Antibody variants against a COMM domain-containing protein

The target is a COMM domain-containing protein: MQLHFTKDVLPDSVSTDFQNLNKLNEQQFLCLIEILFQFLLEPKETERFMQKLTEFAGQHGMSAGPLRNLMKSVLLVPQGALKKNLTTEQIREDLVTLGLYEDKSALFSQQWGEHYAALSRLAVGQTLMVNQLVDMEWKFGVTVGTSEIYKVGNIFLQLKLVVRKGNSTENIYMELTLPQFYNFLHEMERAKASMECFS

The starting antibody Fv, with VH and VL each numbered sequentially: VH: EVQLVQSGAEVKKPGASVKVSCKASGYTFTDHNIHWVRQAPGQGLEWIGYIDMAFGSTTYRRKFQGRVTMTADTSTSTVYMELSSLRSEDTAVYYCARILNRHSPWDFDYWGQGTLVTVSS VL: DVQVTQSPSSLSASVGDRVTITCRSSQSVLKSRGKDLLSWYLHKPGKAPQLLIYEASTRASGVPDRFSGSGSGTDFTLTISSLQPEDFATYYCQQFYDNVLTFGQGTKVEIK

The predicted pose of the binder on its target:
Amino acid sequence: MQLHFTKDVLPDSVSTDFQNLNKLNEQQFLCLIEILFQFLLEPKETERFMQKLTEFAGQHGMSAGPLRNLMKSVLLVPQGALKKNLTTEQIREDLVTLGLYEDKSALFSQQWGEHYAALSRLAVGQTLMVNQLVDMEWKFGVTVGTSEIYKVGNIFLQLKLVVRKGNSTENIYMELTLPQFYNFLHEMERAKASMECFS
Amino acid sequence: EVQLVQSGAEVKKPGASVKVSCKASGYTFTDHNIHWVRQAPGQGLEWIGYIDMAFGSTTYRRKFQGRVTMTADTSTSTVYMELSSLRSEDTAVYYCARILNRHSPWDFDYWGQGTLVTVSS
Amino acid sequence: DVQVTQSPSSLSASVGDRVTITCRSSQSVLKSRGKDLLSWYLHKPGKAPQLLIYEASTRASGVPDRFSGSGSGTDFTLTISSLQPEDFATYYCQQFYDNVLTFGQGTKVEIK
Repeated sequence: MQLHFTKDVLPDSVSTDFQNLNKLNEQQFLCLIEILFQFLLEPKETERFMQKLTEFAGQHGMSAGPLRNLMKSVLLVPQGALKKNLTTEQIREDLVTLGLYEDKSALFSQQWGEHYAALSRLAVGQTLMVNQLVDMEWKFGVTVGTSEIYKVGNIFLQLKLVVRKGNSTENIYMELTLPQFYNFLHEMERAKASMECFS
Repeated sequence: EVQLVQSGAEVKKPGASVKVSCKASGYTFTDHNIHWVRQAPGQGLEWIGYIDMAFGSTTYRRKFQGRVTMTADTSTSTVYMELSSLRSEDTAVYYCARILNRHSPWDFDYWGQGTLVTVSS
Repeated sequence: DVQVTQSPSSLSASVGDRVTITCRSSQSVLKSRGKDLLSWYLHKPGKAPQLLIYEASTRASGVPDRFSGSGSGTDFTLTISSLQPEDFATYYCQQFYDNVLTFGQGTKVEIK
């Protein structure tokens, strides 16, 4: 079994859980993956996720325990795909390899594509929250035309993050466009506000 | 040896209910879903639905929804199908069948011997 | 609702004849790992149905080589290369789509 989202050997129960997804009709499947993506976007809301799974099970005549176990297996795919920055096609191929029917694999991968930008930004914010940010430096650059009497500007920002890992520091370098920089600042403010709420 | 042994023939009046049993042996009961298929006289095969003991669910064809109930007793390795509000059109031979395996869950390698249910006034 | 139509509804043949039965679905059958989810069964009066072919072309265990399945998408064929006396029966194709199993109306193969 050759998968993109992981190099680990998966338990046999994972393949069985994907076969159980095949037993859902299209409407049930779409509802379930919406619950999944809502959780991925709000991963601290574990209790809400479990409540929604219990409600789904009750609404569709299913046992909640088996459904929760199935969803633990299903979570492995988007979590691994995000970590490895997989394409929509690579996720679709992995789902087919795990035994999900090709029509459901296409639906899942479409939903992944629609949520990817938000999930990717969340992952960057979590990385910075885990590692202590010590210092930040930046430098503006402007590209200019070939004539000195014309000003053609694409503004870019060269960002250096100094991050503490235990007793040492590490430098992370990135180059951002102005919209990317404003988005980075927005995510930093959200992370700061979240930490203050819990202090 | 894999076997599915069904309960005996039944004669019922319209409006009654019937409960057909299917006792499995020779394999791990929860590894193979049980489907029910019937054949009315002079007609083809008609799928009714299935029970999944491992997933803990049942699925019924829409025309039977509300009239059919499938249950399982894992201690006796027996599946039951109950059909209520019987009509003369429900006269048929009812078969239970197990899936080939979890990777081929819509293919049936072993079938019960069939149970004739006759609905007549 | 998926409709599954077999052709012909009946046929007469002699021992040794090559027999071909077609199955047409109103909608492309589902695929699993590249295999079309379509099956063929043999059914004799007073006996339970017997699985012949699954995944469009895979012979079930114990099924003789004279039975073969082919096709994809919406059109499928069961072929009996040399009809034997025990092959006179009614044949059904079966497909699965969106959590519903559907059998074809059946094809009765009778001795000429």

All structures and binding effects here come from computation, not from measurement.

1. VL D98, in CDR-L3, hydrogen-bonds to the backbone of target E26. Can you tell me how predicted binding shifts, if at all, with the VL D98Y variant? It shifts downward, and the starting design remains the running best. The variant cannot be placed reliably on the target, so its contacts are unknown. A bulky tyrosine probably cannot reproduce the short aspartate's bond to the backbone.

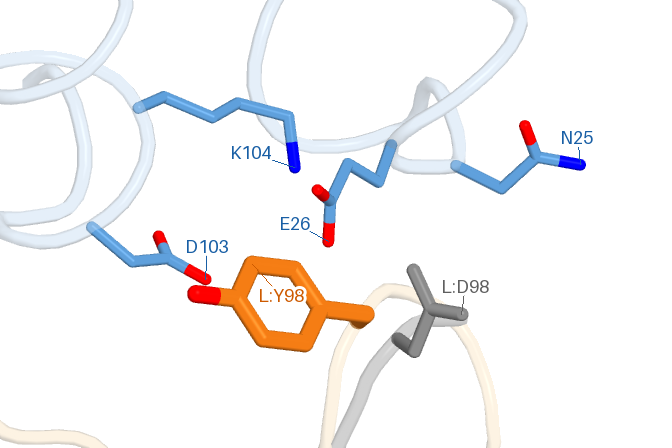
VL D98Y is laid onto the earlier pose near target N25, E26 and D103, with the old side chain gray, the new one orange and target residues blue. Only one of the repeated predictions is pictured each time, with dashes for its possible hydrogen bonds; the text follows the consensus of the predictions, so the two can differ.

2. VH F55, in CDR-H2, rests against target N20, M62 and L70. Could you help me work out the effect of VH F55E on how well the binder recognises the target? Predicted recognition suffers, and the swap is dropped. No trustworthy arrangement of the complex emerges, but methionine and leucine offer a greasy surface that likely suits a large nonpolar ring better than a charged carboxylate.

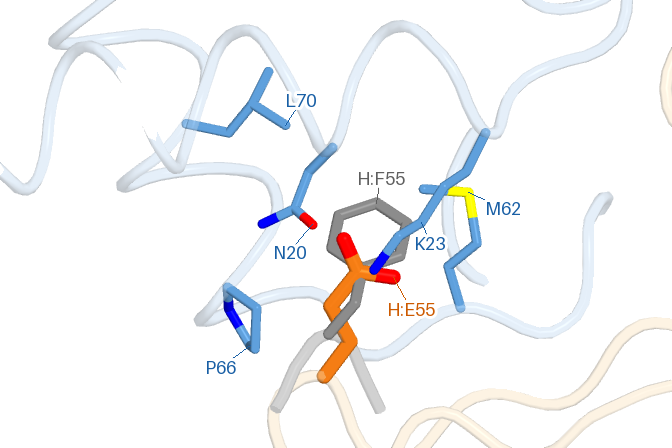
VH F55E is laid onto the earlier pose beside target N20, M62 and L70.

3. VL R33, in CDR-L1, donates a hydrogen bond to the backbone of target T97. What happens to binding if we go with VL R33S? It is predicted to get weaker, so arginine stays. The modelled complex is too uncertain to read. Serine can also donate a hydrogen bond, but it is presumably too short to span the same gap.

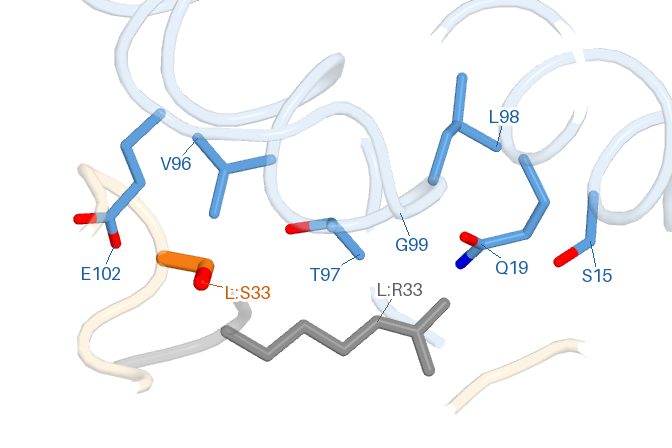
VL R33S is overlaid on the earlier pose near target V96, T97 and L98.

4. VH Y50, in CDR-H2, only grazes target K23. Is this a worse binder after VH Y50Q than the running best is? Yes, it is predicted to bind worse, and we keep tyrosine. The variant has no dependable placement, and so faint an original contact hardly explains the loss. The ring may help support the surrounding binder loops.

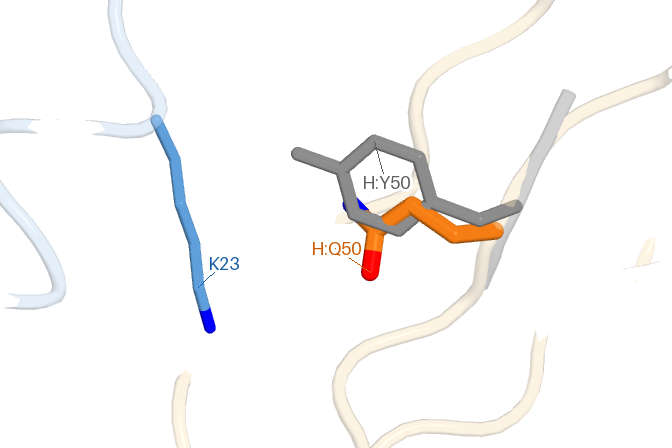
VH Y50Q is shown with target K23.

5. VH A54, in CDR-H2, makes only glancing contact with target P66. Would you say VH A54F raises binding? It does, by a large predicted margin, and this variant becomes the running best. The new ring lies against target N20, P66 and L70, all in helices, while the backbone of neighbouring VH F55 gains hydrogen bonds with target S63. Phenylalanine seems to cover a largely nonpolar patch that alanine leaves open, perhaps settling the loop as it does so.

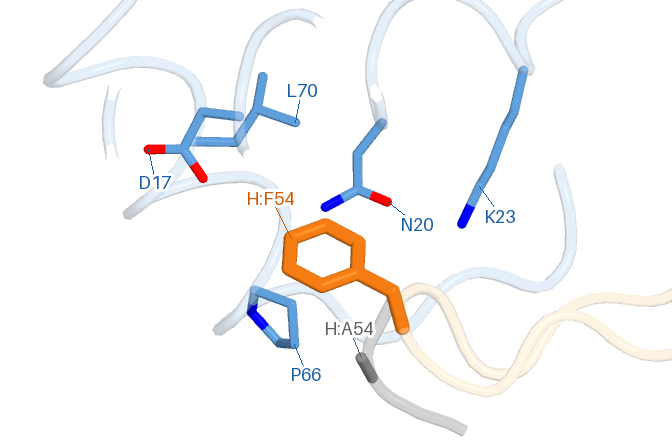
VH A54F is shown with target N20, P66 and L70.

6. VH F55 now nestles among target N20, K23, L24, M62, L67 and L70, with its backbone bonded to target S63. How does binding shift, if at all, with the VH F55T variant? It shifts sharply downward in the prediction, so phenylalanine stays. There is no reliable structure to inspect. Both charged glutamate and small, neutral threonine fall short here, which suggests that the site needs hydrophobic bulk.

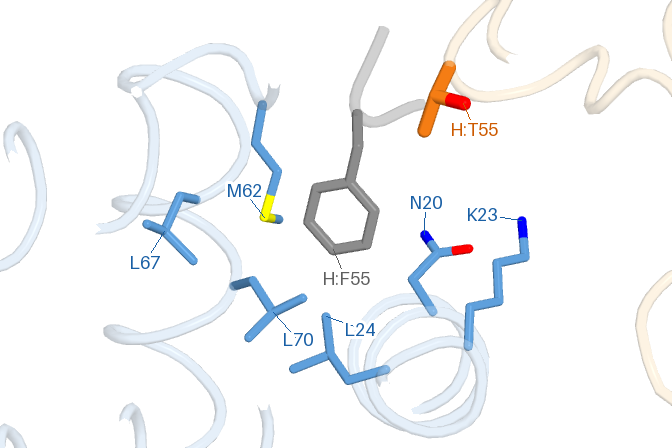
VH F55T appears among target N20, L24, M62, L67 and L70.

7. VL L37, in CDR-L1, leans on target Y101. What effect do you suppose VL L37Y has on recognition of the target? Computed recognition suffers badly, and leucine is retained. Where this variant sits is uncertain, so we can only infer the cause. Tyrosine is longer, more rigid and polar at its tip, and it may crowd a space that leucine fits comfortably.

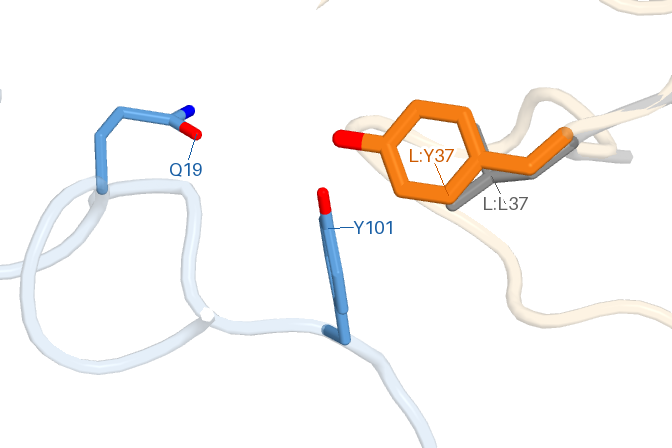
VL L37Y is laid onto the earlier pose beside target Q19 and Y101.

8. VH I99, in CDR-H3, has no lasting contact with the target. What happens to binding if we go with VH I99A? It is predicted to improve, and the swap joins VH A54F in the running best. Alanine makes no lasting contact either, but VH H103 now meets target Q19, while VH R102 loses its hydrogen bond to target T16. The effect looks indirect: a smaller side chain near the base of the loop may let it sit differently.

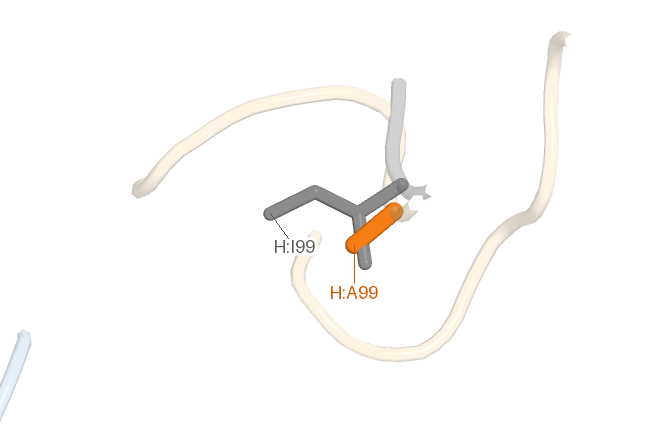
VH I99A is shown with no target residue close enough to draw.

9. In the running best, VL L30 of CDR-L1 touches target D103. Is the binder any worse after VL L30V? No, it is expected to bind about the same, and the swap is not carried forward. Valine contacts both target Y101 and D103. Either aliphatic side chain apparently serves here, and an added contact need not bring a predicted gain.

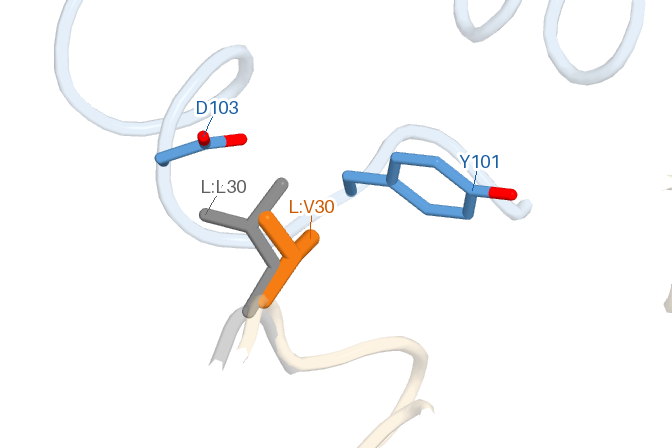
VL L30V is shown with target Y101 and D103.

10. VH N33, in CDR-H1, just brushes target K23. Does VH N33V raise binding? It doesn't; it lowers predicted binding, and the running best stands. Valine sits more closely against target K23, and VH Y50 gains a hydrogen bond to that lysine's backbone. VH F55 trades target L24 for L67, and VH W106 settles against target Y101. The added contacts do not explain the decline, though a nonpolar group may be a poor neighbour for the lysine's charge.

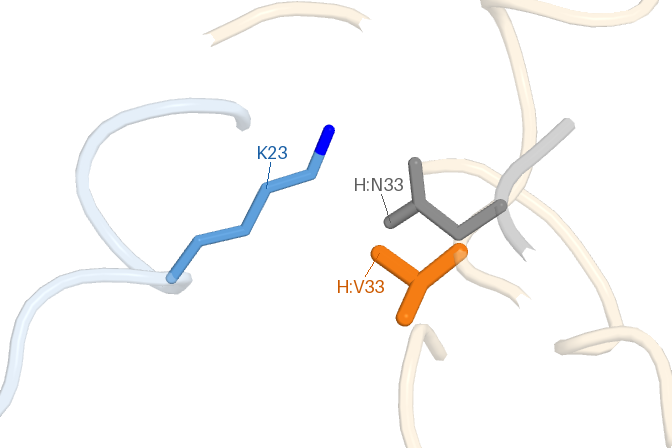
VH N33V appears beside target K23.

11. VH F54 covers target N20, P66 and L70. Can you tell me which way binding shifts, if at all, with the VH F54Q variant? Computed binding shifts far downward, so the ring is kept. Glutamine merely skims target N20, K23 and P66, and VH F55 loses touch with target L24. With both alanine and glutamine well behind phenylalanine, a broad nonpolar face is probably what counts at this position.

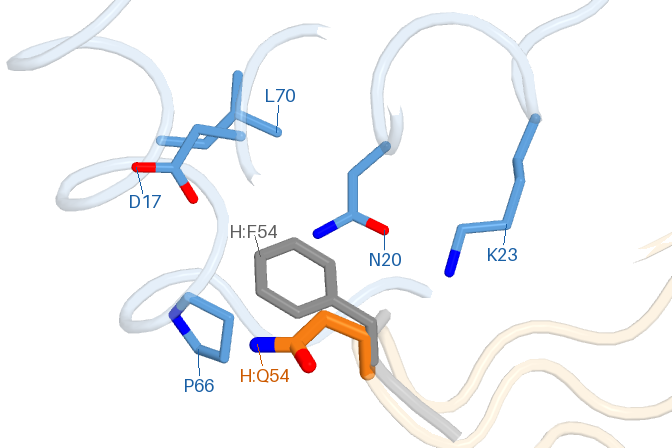
VH F54Q is shown with target N20, K23, P66 and L70.

12. Back in CDR-H1, VH N33 still makes only light contact with target K23. How do you think VH N33D affects recognition? Predicted recognition improves, and this variant becomes the running best, keeping VH A54F and I99A. Aspartate forms a salt bridge with target K23, which also pairs with VH D52. Since aspartate is nearly the same shape as asparagine, and valine does worse than either, the negative charge is the likely source of the gain.

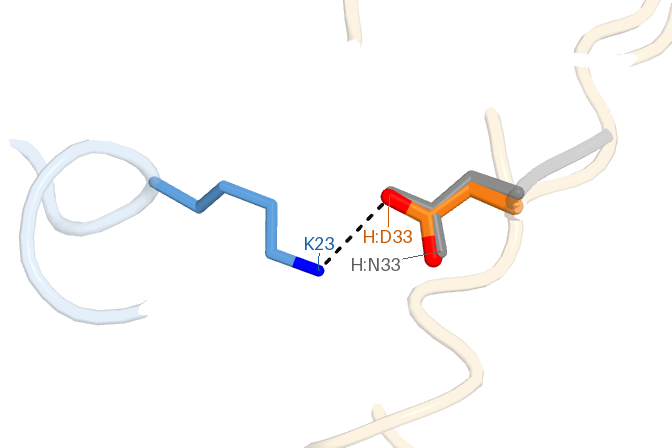
VH N33D appears beside target K23.

13. VL S32, in CDR-L1, lies against target Y101. What happens to binding if we go with VL S32T? Nothing really; predicted binding is roughly unchanged, and serine stays. Threonine meets the same tyrosine. It keeps the hydroxyl and adds a methyl group, for which there seems to be room but little use.

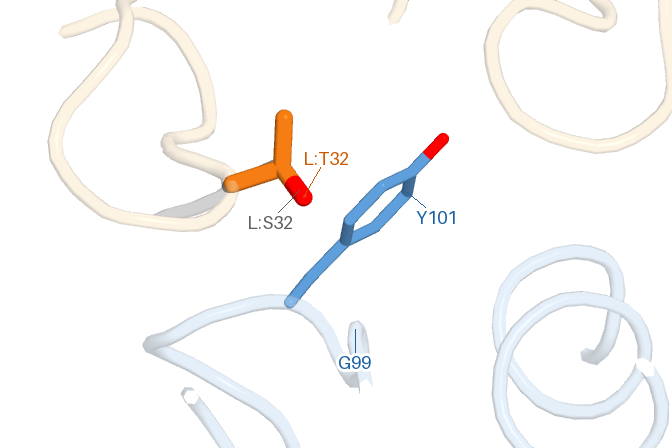
VL S32T is shown with target G99 and Y101.

14. VL K31, in CDR-L1, rests against target E102, and their backbones share a hydrogen bond. Is this a worse binder after VL K31L than the running best is? Yes, modelled binding is worse, so we keep lysine. Leucine contacts target Y101 instead of E102, VL L30 and S32 both lose touch with that tyrosine, and VH H103 loses a hydrogen bond to target Q19. Lysine's attraction to the glutamate may hold the loop in place, which would explain how a side-chain swap costs a backbone bond.

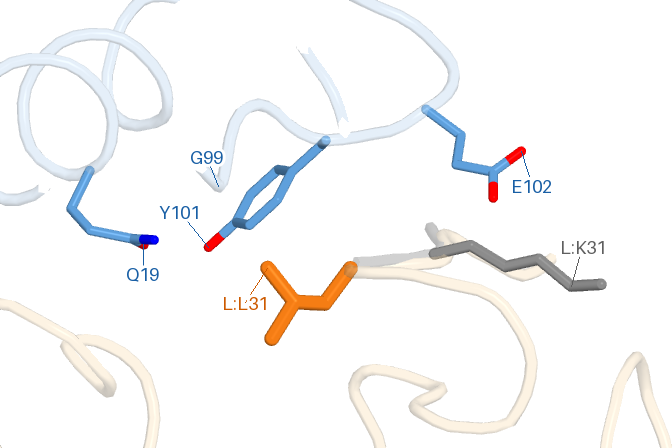
VL K31L appears with target Q19, Y101 and E102.

15. VH W106, in CDR-H3, presses against target K23 and hydrogen-bonds to target Y101. Would you say VH W106S raises binding? It doesn't; predicted binding is about flat, and tryptophan remains. Serine makes no persistent target contact, and the backbone of VH F55 loses a hydrogen bond to target S63. The contacts do not explain why these losses cost so little.

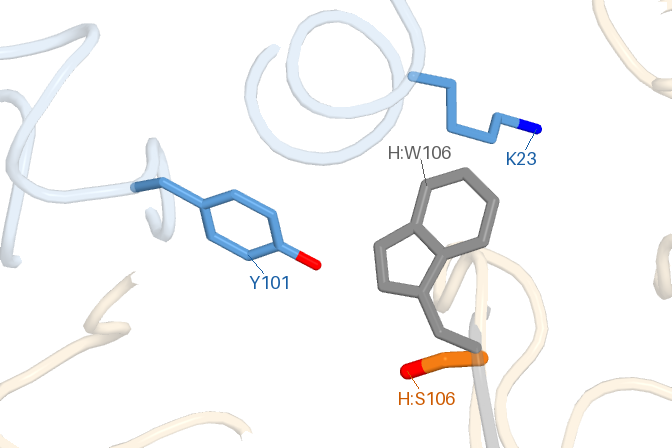
VH W106S is shown with target K23 and Y101.

The best design overall is variant 12, which carries VH N33D, A54F and I99A with VL unchanged. It is predicted to bind far better than the start, and its interface is modelled with confidence.

Its sequence is: VH: EVQLVQSGAEVKKPGASVKVSCKASGYTFTDHDIHWVRQAPGQGLEWIGYIDMFFGSTTYRRKFQGRVTMTADTSTSTVYMELSSLRSEDTAVYYCARALNRHSPWDFDYWGQGTLVTVSS VL: DVQVTQSPSSLSASVGDRVTITCRSSQSVLKSRGKDLLSWYLHKPGKAPQLLIYEASTRASGVPDRFSGSGSGTDFTLTISSLQPEDFATYYCQQFYDNVLTFGQGTKVEIK

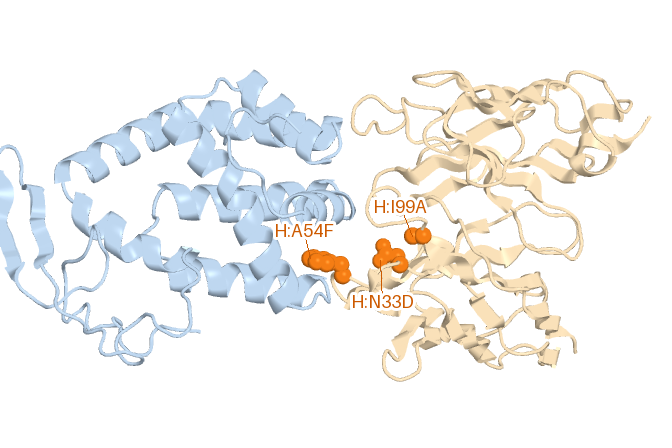
The whole final complex shows the target in pale blue and the binder in pale orange, with side chains that differ from the start as orange spheres.

So what does this target want from a binder? The predictions favor large nonpolar rings at VH 54 and 55, covering target N20, L24, M62, P66, L67 and L70, with the VH 55 backbone bonded to target S63. They also favor negative charge around target K23, supplied by aspartates at VH 33 and 52, although the latter is never varied. Alanine is preferred to isoleucine at VH 99, and tyrosine to glutamine at VH 50, perhaps for reasons of loop shape.

On VL, the predictions favor keeping L37 against target Y101, K31 beside target E102, R33 reaching the backbone of target T97, and D98 bonded to the backbone of target E26. Conservative swaps at VL 30 and 32 make little computed difference, as does serine at VH 106. The predictions argue against small or polar side chains at VH 54 and 55, nonpolar ones at VH 33 and VL 31, a short one at VL 33, and a bulky tyrosine at VL 37 or 98.